# Exploring a nanobody interface on a Rhizobium BON domain protein

The target is a BON domain-containing protein from Rhizobium, and the sequence used here may be just one domain of it. The site is a largely helical surface bordered by loops, and the binder is a 118-residue nanobody.

Target sequence: MKFGPDNYNHEERCSQGHSSASTIATIEAALSADPEIDSSAIEIRMLGPVVLLEGFITKAVDRDKAISLAAMIVGWENVHDRMLSRFPTQ

Starting nanobody: EVQLVESGGGLVQPGGSLRLSCAASDYSISTYNMGWYRQAPGKGREFVAAILDNGVTVYADSVKGRFTISRDNSKNTVYLQMNSLRAEDTAVYYCAALDWRRIGAEYWGQGTQVTVSS

The predicted pose of the binder on its target:
């Protein structure tokens, strides 16, 4: 059996048995634990099975890292990126 | 492309322990985020634990304090130490390698069965 995007269409894919609050807490913990990501302005919400990443990122690479972390937990098809770039003036 | 082979599953009594291994070949896993997932009969696949390429670990609430993920890059292997096993931990366990730099660069093992039963 292959674990990929098409494996997530049952019930609650990678979040089977998890509440929305537990899923958000897990993603927040993952983002906070990675010192290479400035996650201080990232906000996480859920709409049904979908995780919305909102707020601000300060480095372009952090967008990809945050999306990937969320996708590891809920599947890539359930991550929606709505983060805005807020890069410091050089 | 990364090829992953899980091993170490089996039948164990409640309260027992198992150690799963995920051996990778063809490419080094040192630059991948590695994850363990499980799927019980009739249920969707769920996230269990991850270890990022920088060593950060993440656990689902249901396994915190009981399971420990680790990696040994010299052996190109990821481990899942499962302690205090319960009947609800019964599932096929899958290892995955994910490249955060490329969406869709996901590699999966075949799975190993863990059964917790009296």
């Amino acid at each position: 059996m292959k674990f990929g995007p098409d494996n997530y269409n049952h019930e609650e894919r990678c979040s089977q048995g998890h509440s929305s609050a537990s899923t958000i807490a897990t993603i927040e913990a993952a983002l906070s634990a990675d010192p290479e990501i400035d996650s201080s302005a990232i906000e996480i919400r859920m709409l049904g099975p979908v995780v919305l990443l909102e707020g601000f990122i300060t480095k372009a690479v952090d967008r990809d890292k945050a999306i990937s972390l969320a996708a590891m937990i809920v599947g890539w098809e359930n991550v929606h990126d709505r983060m805005l770039s807020r890069f410091p003036t050089q | 492309e990364v090829q992953l082979v899980e091993s170490g599953g089996g039948l164990v009594q409640p309260g027992g322990s198992l150690r799963l291994s995920c051996a990778a070949s063809d490419y080094s896993i040192s630059t991948y985020n590695m994850g363990w997932y499980r799927q019980a009969p009739g249920k969707g696949r769920e996230f269990v634990a991850a270890i990022l390429d920088n060593g950060v670990t993440v656990y689902a609430d249901s396994v915190k304090g009981r399971f420990t993920i680790s990696r040994d890059n010299s052996k190109n292997t990821v481990y899942l130490q499962m302690n205090s096993l319960r009947a609800e931990d019964t599932a096929v366990y899958y290892c995955a390698a994910l490249d955060w730099r490329r969406i869709g660069a996901e590699y999966w093992g075949q799975g190993t069965q863990v059964t917790v039963s009296s």

Positions are numbered sequentially along each chain, not by an antibody scheme. Every structure and binding outcome here is computed, and none has been measured.

On the target, one helix presents S22, T26, A30 and A33, then leads into an acidic loop of D34, P35 and E36. Another carries V61, D64, K65, S68, L69, M72 and I73, with W76 just beyond it. A script picks the replacements, and each mutant is compared with the parent, meaning the best design so far.

## CDR2 and the acidic loop

A50->I makes no real difference to predicted binding. The binder's A50, in CDR2, rests against the target's M72, and isoleucine does the same. Elsewhere, the binder's L98 and E106 reach the target's W76, while its W100 loses the target's D64. The extra bulk seems tolerated but unrewarded, and the starting design remains the parent.

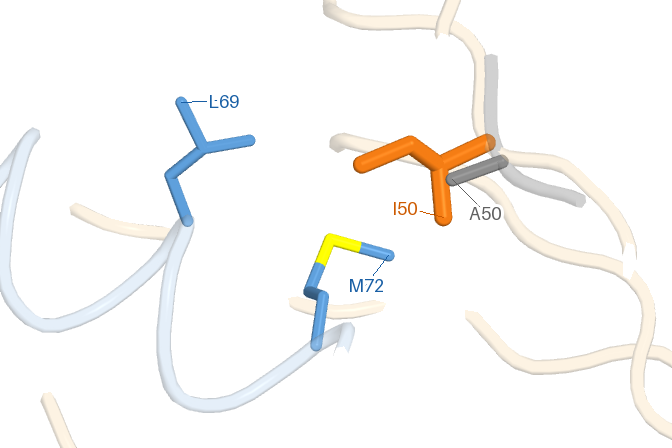
A50->I beside the target's L69 and M72, with the old side chain in gray, the new one in orange and target residues in blue. Throughout, dashed lines are the polar contacts of just the one model drawn; a bond that most other predictions lack is treated as absent in the text.

In mutant N54->D, predicted binding is greatly diminished. The binder's N54 hydrogen-bonds to the target's D34 and lies against E36. Aspartate has nearly the same shape, but puts a negative charge beside both acids. The pose shifts, and the binder's L52 leaves the target's D34. Charge repulsion is the likely cause, and the parent keeps its asparagine.

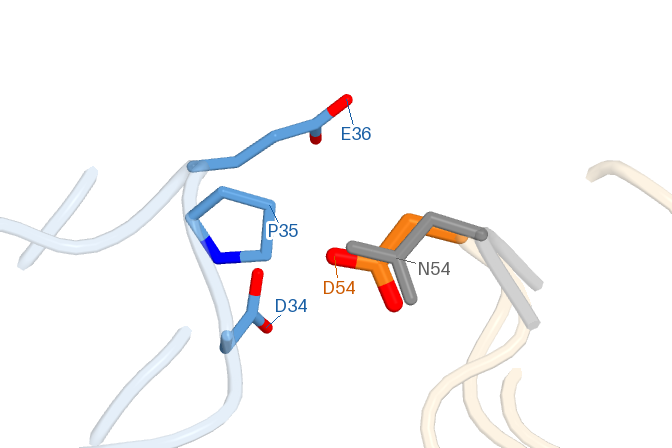
N54->D with the target's D34, P35 and E36.

Judged against the parent, the V58->P mutant has a far looser predicted hold. Both side chains touch the target's A30, but nearby in CDR2, L52 and N54 lose their packing on the target's D34 and E36. Proline restricts the backbone and lacks an amide hydrogen, so it may distort this strand. Valine stays.

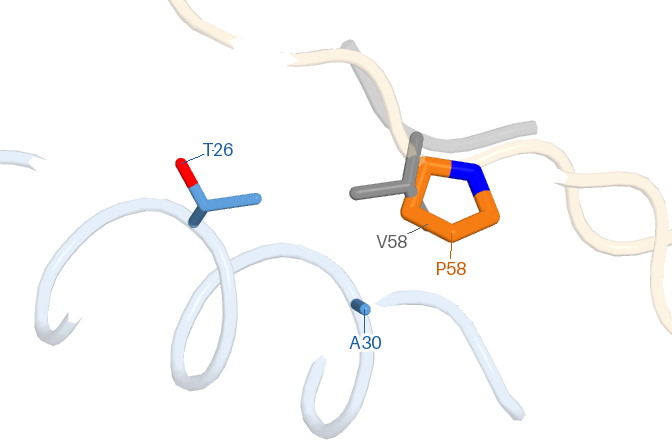
V58->P with the target's T26 and A30.

L52->K together with N54->R is expected to weaken binding severely. In the parent, the binder's L52 sits against the target's D34 and L69, with N54 beside the acidic loop. Positive charges might seem a natural match for that loop, yet the mutant has no reliable pose to inspect. Putting lysine against hydrophobic L69 could be costly, but the replacements cannot be judged separately, and neither is kept.

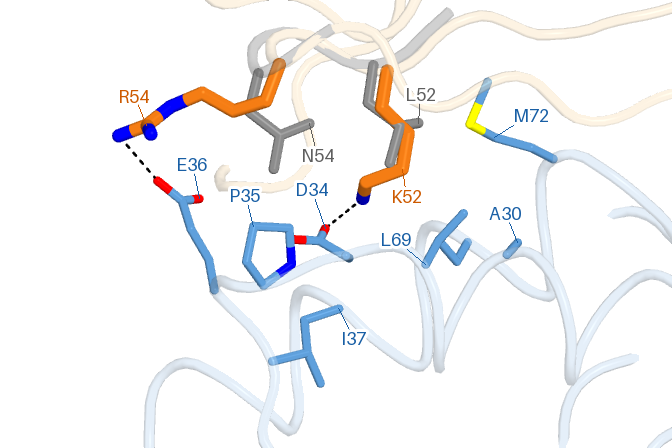
L52->K and N54->R with target residues including D34, E36, L69 and M72.

## CDR3 and the rim of the site

Once I103->P is made, the binder is predicted to grip about as tightly as the parent does. I103, in CDR3, only grazes the target's I67. In a shifted pose, proline settles against the target's W76, as do the binder's L98 and E106, the latter through a hydrogen bond. These added contacts bring no clear benefit, so the parent stands.

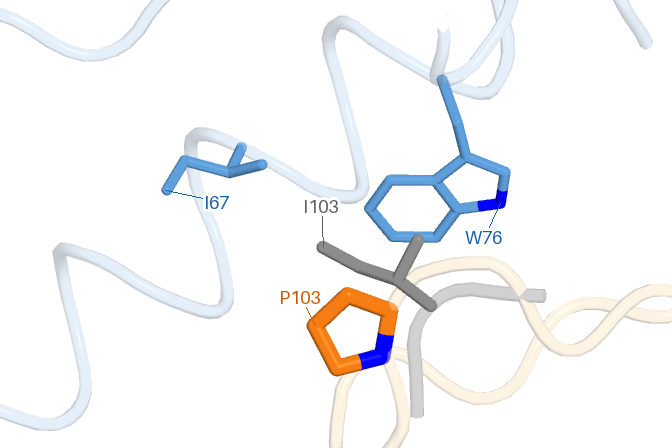
I103->P with the target's I67 and W76.

N54->F versus the parent: a large predicted advantage to the parent. Phenylalanine spreads over the target's A33, D34 and P35, but cannot make asparagine's hydrogen bond. The pose moves, bringing the binder's D53 close to the like-charged D34 of the target and drawing L52 away from it. A bulky nonpolar ring appears ill-suited to this polar edge, despite new CDR3 contacts with the target's W76.

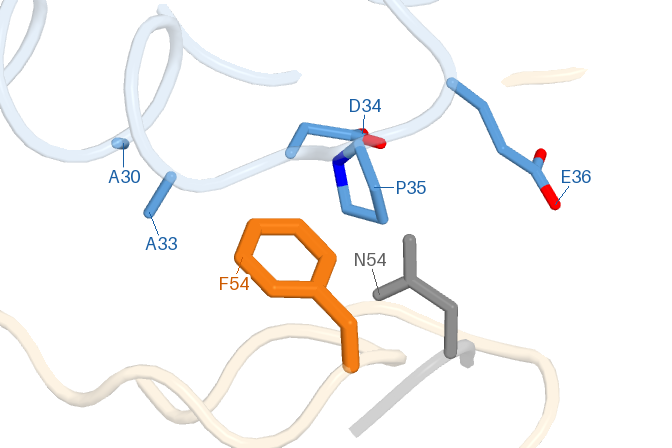
N54->F with target residues including A33, D34, P35 and E36.

N54->R combined with E106->Q is predicted to impair binding. The binder's R54 forms a salt bridge with the target's E36, giving up the hydrogen bond to D34, and the pose shifts. In CDR3, E106 only brushes the target's P5 and W76, whereas glutamine packs against W76 and hydrogen-bonds to it. Attractive individual contacts need not add up to a better interface, and the pair is dropped.

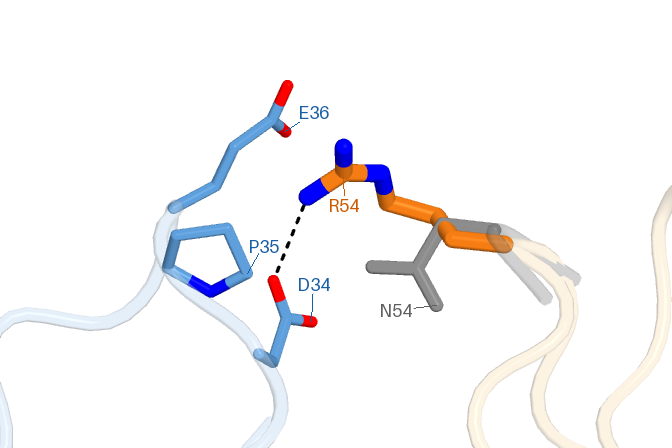
N54->R with the target's D34, P35 and E36.

In mutant E106->P, predicted binding is preserved. Like glutamate, proline makes only glancing contact with the target's W76. As the pose adjusts, the binder's L98 gains the target's S68, while L52 and N54 lose packing against the acidic loop. Position 106 seems to contribute little in this parent, which stays in place.

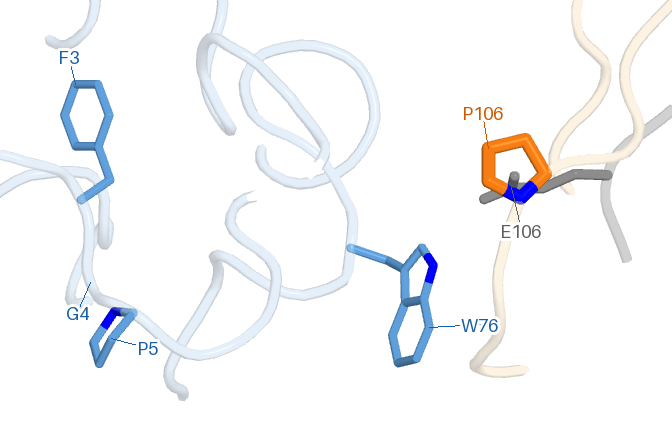
E106->P with the target's F3, G4, P5 and W76.

## Around the target's M72 and A33

Compared with the parent, the mutant carrying A50->G and V56->L has a predicted hold that is neither firmer nor looser. Glycine nearly loses touch with the target's M72, but the binder's F47, L52 and V58 close in on it as N33 moves off. Leucine at CDR2 position 56 keeps valine's contact with the target's A33 and adds D34, while L52 and N54 lose packing on the acidic loop. Gains and losses may cancel, and neither replacement is carried forward.

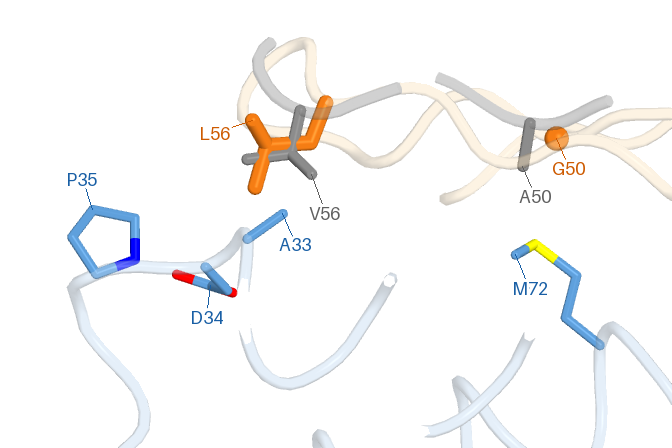
A50->G and V56->L with the target's A33, D34, P35 and M72.

G35->W with V56->M is expected to weaken binding. The binder's G35, in CDR1, scarcely reaches the target's M72, whereas tryptophan packs against it. Methionine at 56 stays on the target's A33. The pose shifts, with the binder's N33 leaving M72 and its N54 losing the hydrogen bond to the target's D34, though F47 and L52 find new contacts. The larger side chains may crowd the interface, but neither can be singled out, and the parent stays.

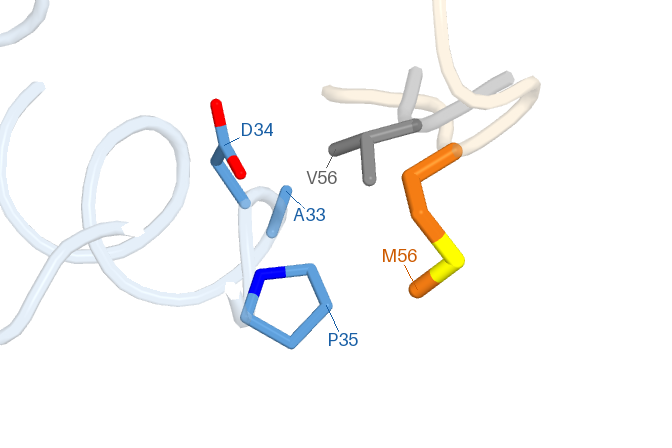
V56->M with the target's A33, D34 and P35.

With E106->Q alone, the binder should grip about as tightly as the parent, according to the prediction. Glutamine just skims the target's W76, and nothing changes elsewhere, so the parent is retained. This also suggests that the arginine was responsible for the loss when N54->R and E106->Q came together.

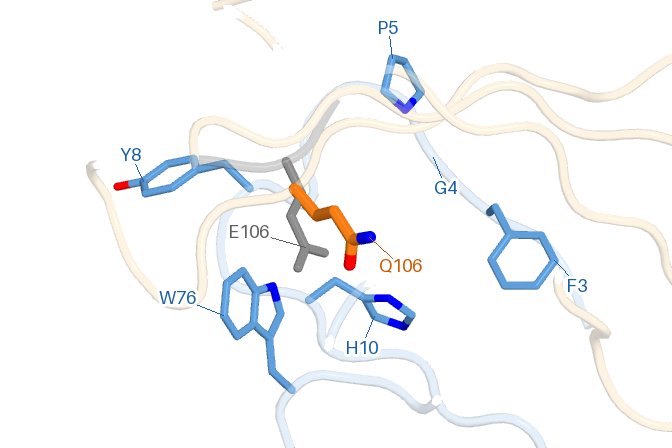
E106->Q with target residues including F3, P5 and W76.

N33->I versus the parent: the prediction strongly favors the parent. The binder's N33, in CDR1, lies against the target's M72, so a hydrophobic replacement looks reasonable. Yet no dependable pose emerges, leaving no contacts to explain the loss. Other mutants give up that M72 contact with less harm, so the trouble may lie in how branched isoleucine fits within the nanobody.

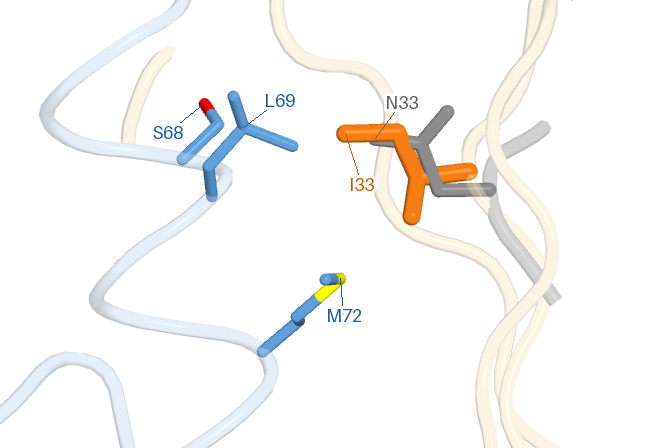
N33->I with the target's S68, L69 and M72.

G35->A plus V56->S is predicted to improve binding, and this mutant becomes the parent. Alanine, like glycine, hardly reaches the target's M72. Serine keeps valine's packing on the target's A33 and adds a hydrogen bond to its backbone. In the shifted pose, the binder's F47 gains the target's T26 and M72, and L52 gains A33. The binder's N33 leaves M72, L52 leaves D34, and N54 no longer hydrogen-bonds to D34.

Backbone carbonyls at the end of a helix often lack partners, which makes serine's new bond a plausible source of the gain. Still, the credit belongs to the pair.

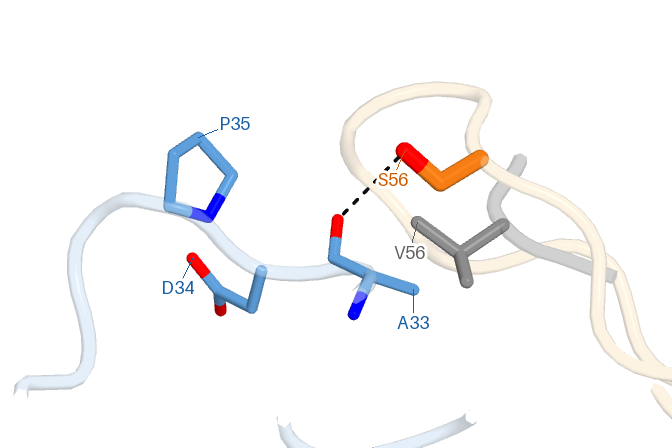
V56->S with the target's A33, D34 and P35.

## CDR2 and CDR3 along the helices

In the mutant with V58->G and E106->K, predicted binding is sharply diminished. Glycine removes the binder side chain that covers the target's A30, and lysine reverses a charge at the fringe of the target's W76. No trustworthy pose results. Earlier mutants make position 58 the stronger suspect, but lysine has not been tested alone, and both replacements are discarded.

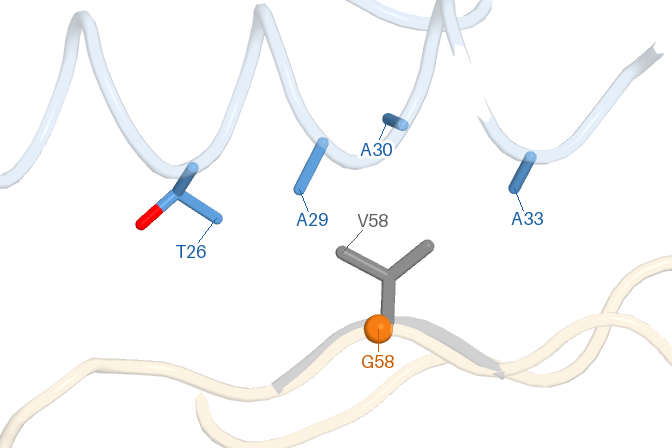
V58->G, overlaid on the parent's pose, with the target's T26, A29, A30 and A33.

Judged against the parent, the S56->N mutant has a firmer predicted hold, and it takes over as parent. Asparagine packs on the target's A33 and hydrogen-bonds to its backbone, just as serine does, although the pose shifts. The contacts alone do not explain the gain. The longer amide may simply reach the backbone with better geometry.

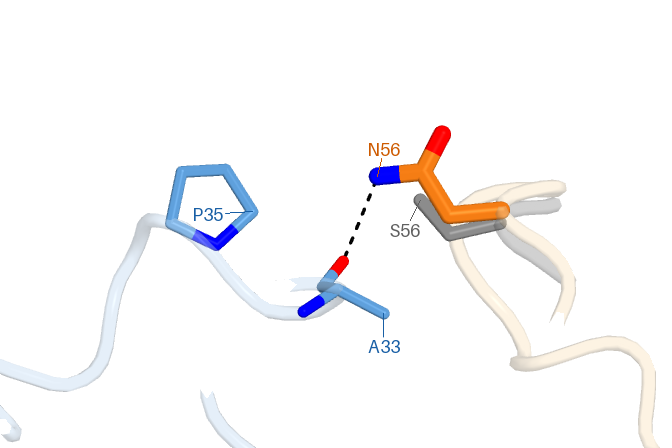
S56->N with the target's A33 and P35.

V58->T together with I103->L is expected to weaken binding considerably. Threonine still touches the target's A30. The binder's I103 now rests on the target's W76, and leucine extends that contact to D64, I67 and S68, while the binder's A35 and Y37 gain packing on M72. The richer packing offers no explanation for the loss. A hydroxyl on a nonpolar patch could be costly, but leucine may also be at fault, and neither is kept.

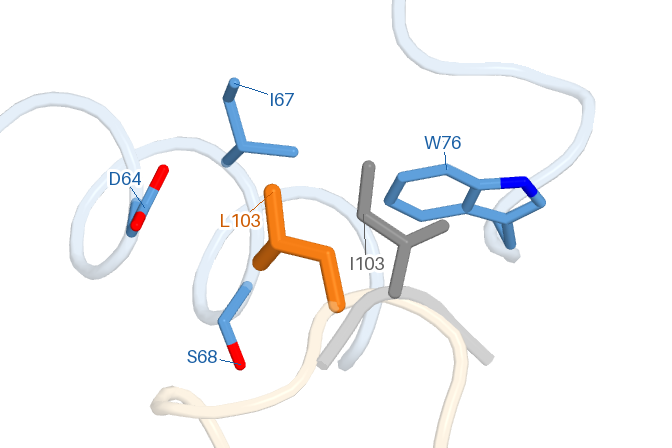
I103->L with the target's D64, I67, S68 and W76.

Once L52->S and L98->F are made, the binder is predicted to grip far more loosely than the parent. The binder's L52 spans the target's A33, L69 and M72, and its L98 meets M72 from CDR3. The mutant has no credible pose. Serine may leave a hole, phenylalanine may crowd the methionine, or both, so the leucines stay.

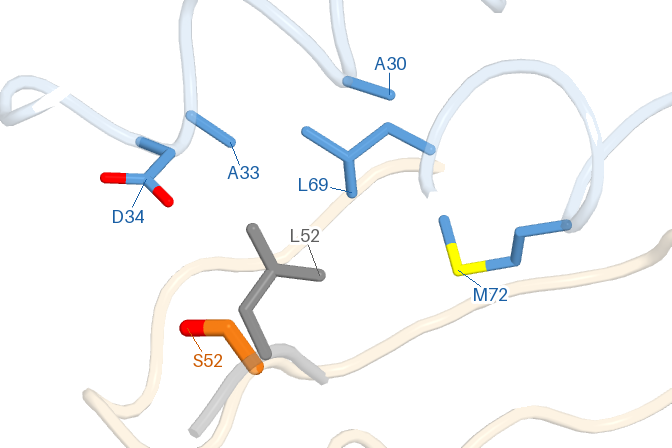
L52->S, overlaid on the parent's pose, with target residues including A33, L69 and M72.

R102->L versus the parent: a wide predicted margin for the parent. R102, in CDR3, makes only slight contact with the target's W76. Leucine has no consistent target contact, and the binder adopts a different pose. So little direct contact cannot account for so large a loss, which hints that arginine helps organize the loop.

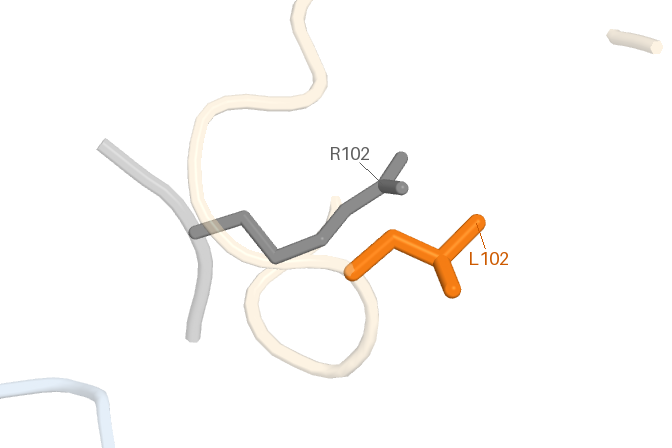
R102->L, with the parent overlaid on the mutant's pose and no target residue near enough to draw.

R102->E is predicted to impair binding badly. Glutamate also has no lasting target contact, the pose shifts, and the neighboring I103 comes off the target's W76. Both replacements at 102 remove a positive charge, which may matter for the shape of CDR3 or for attraction to this acidic target. The parent keeps its arginine.

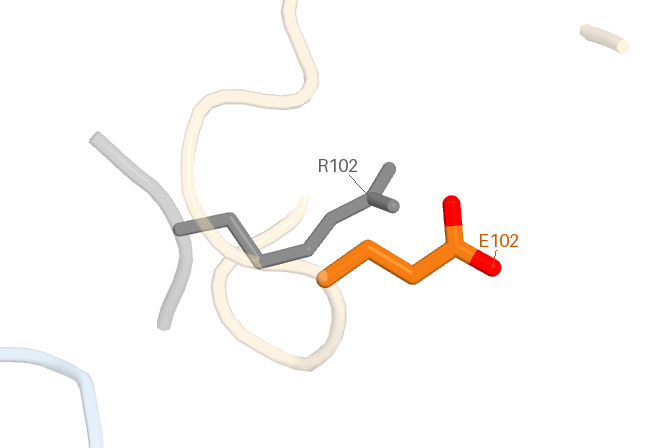
R102->E, with the parent overlaid on the mutant's pose and no target residue close enough to show.

## The whole interface

The best design overall carries G35->A and V56->N, the latter reached by way of serine. It is predicted to bind far better than the starting nanobody, and its interface is modelled with confidence.

Final nanobody: EVQLVESGGGLVQPGGSLRLSCAASDYSISTYNMAWYRQAPGKGREFVAAILDNGNTVYADSVKGRFTISRDNSKNTVYLQMNSLRAEDTAVYYCAALDWRRIGAEYWGQGTQVTVSS

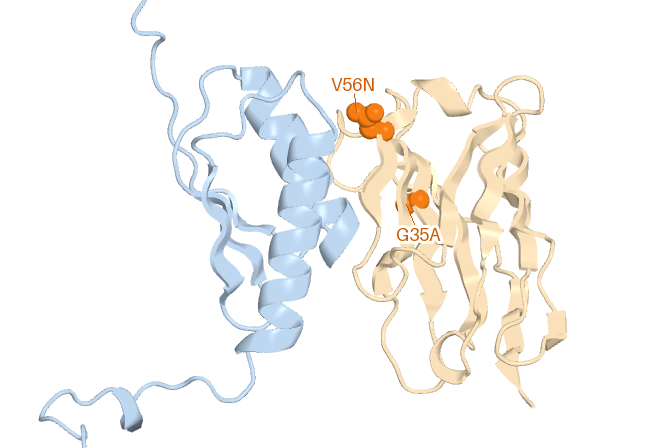
The final complex, with the target in pale blue, the binder in pale orange and side chains that differ from the start as orange spheres.

The predictions favor a hydrophobic cradle around the target's M72, formed by the binder's F47, A50, L52 and L98, with Y37 hydrogen-bonding to the methionine's backbone. The binder's F47 also covers the target's T26 and I73, and its V58 covers A30. Farther out, the binder's D61 hydrogen-bonds to the target's S22, W100 rests on the target's V61 and K65, and I103 and E106 meet W76.

Near the target's A33, the predictions favor small, neutral polar side chains, with asparagines at binder positions 54 and 56 both hydrogen-bonding to its backbone. They also support keeping N33, L52, V58 and R102 in the binder, with a small residue at 35. Positions 50 and 106 look more forgiving.

The changes they disfavor are charge or bulk at binder position 54, proline at 58, isoleucine at 33 and loss of the arginine at 102. Extra packing is no guarantee of a predicted gain on this target, where the improved designs share a hydrogen bond from position 56 to the end of a helix.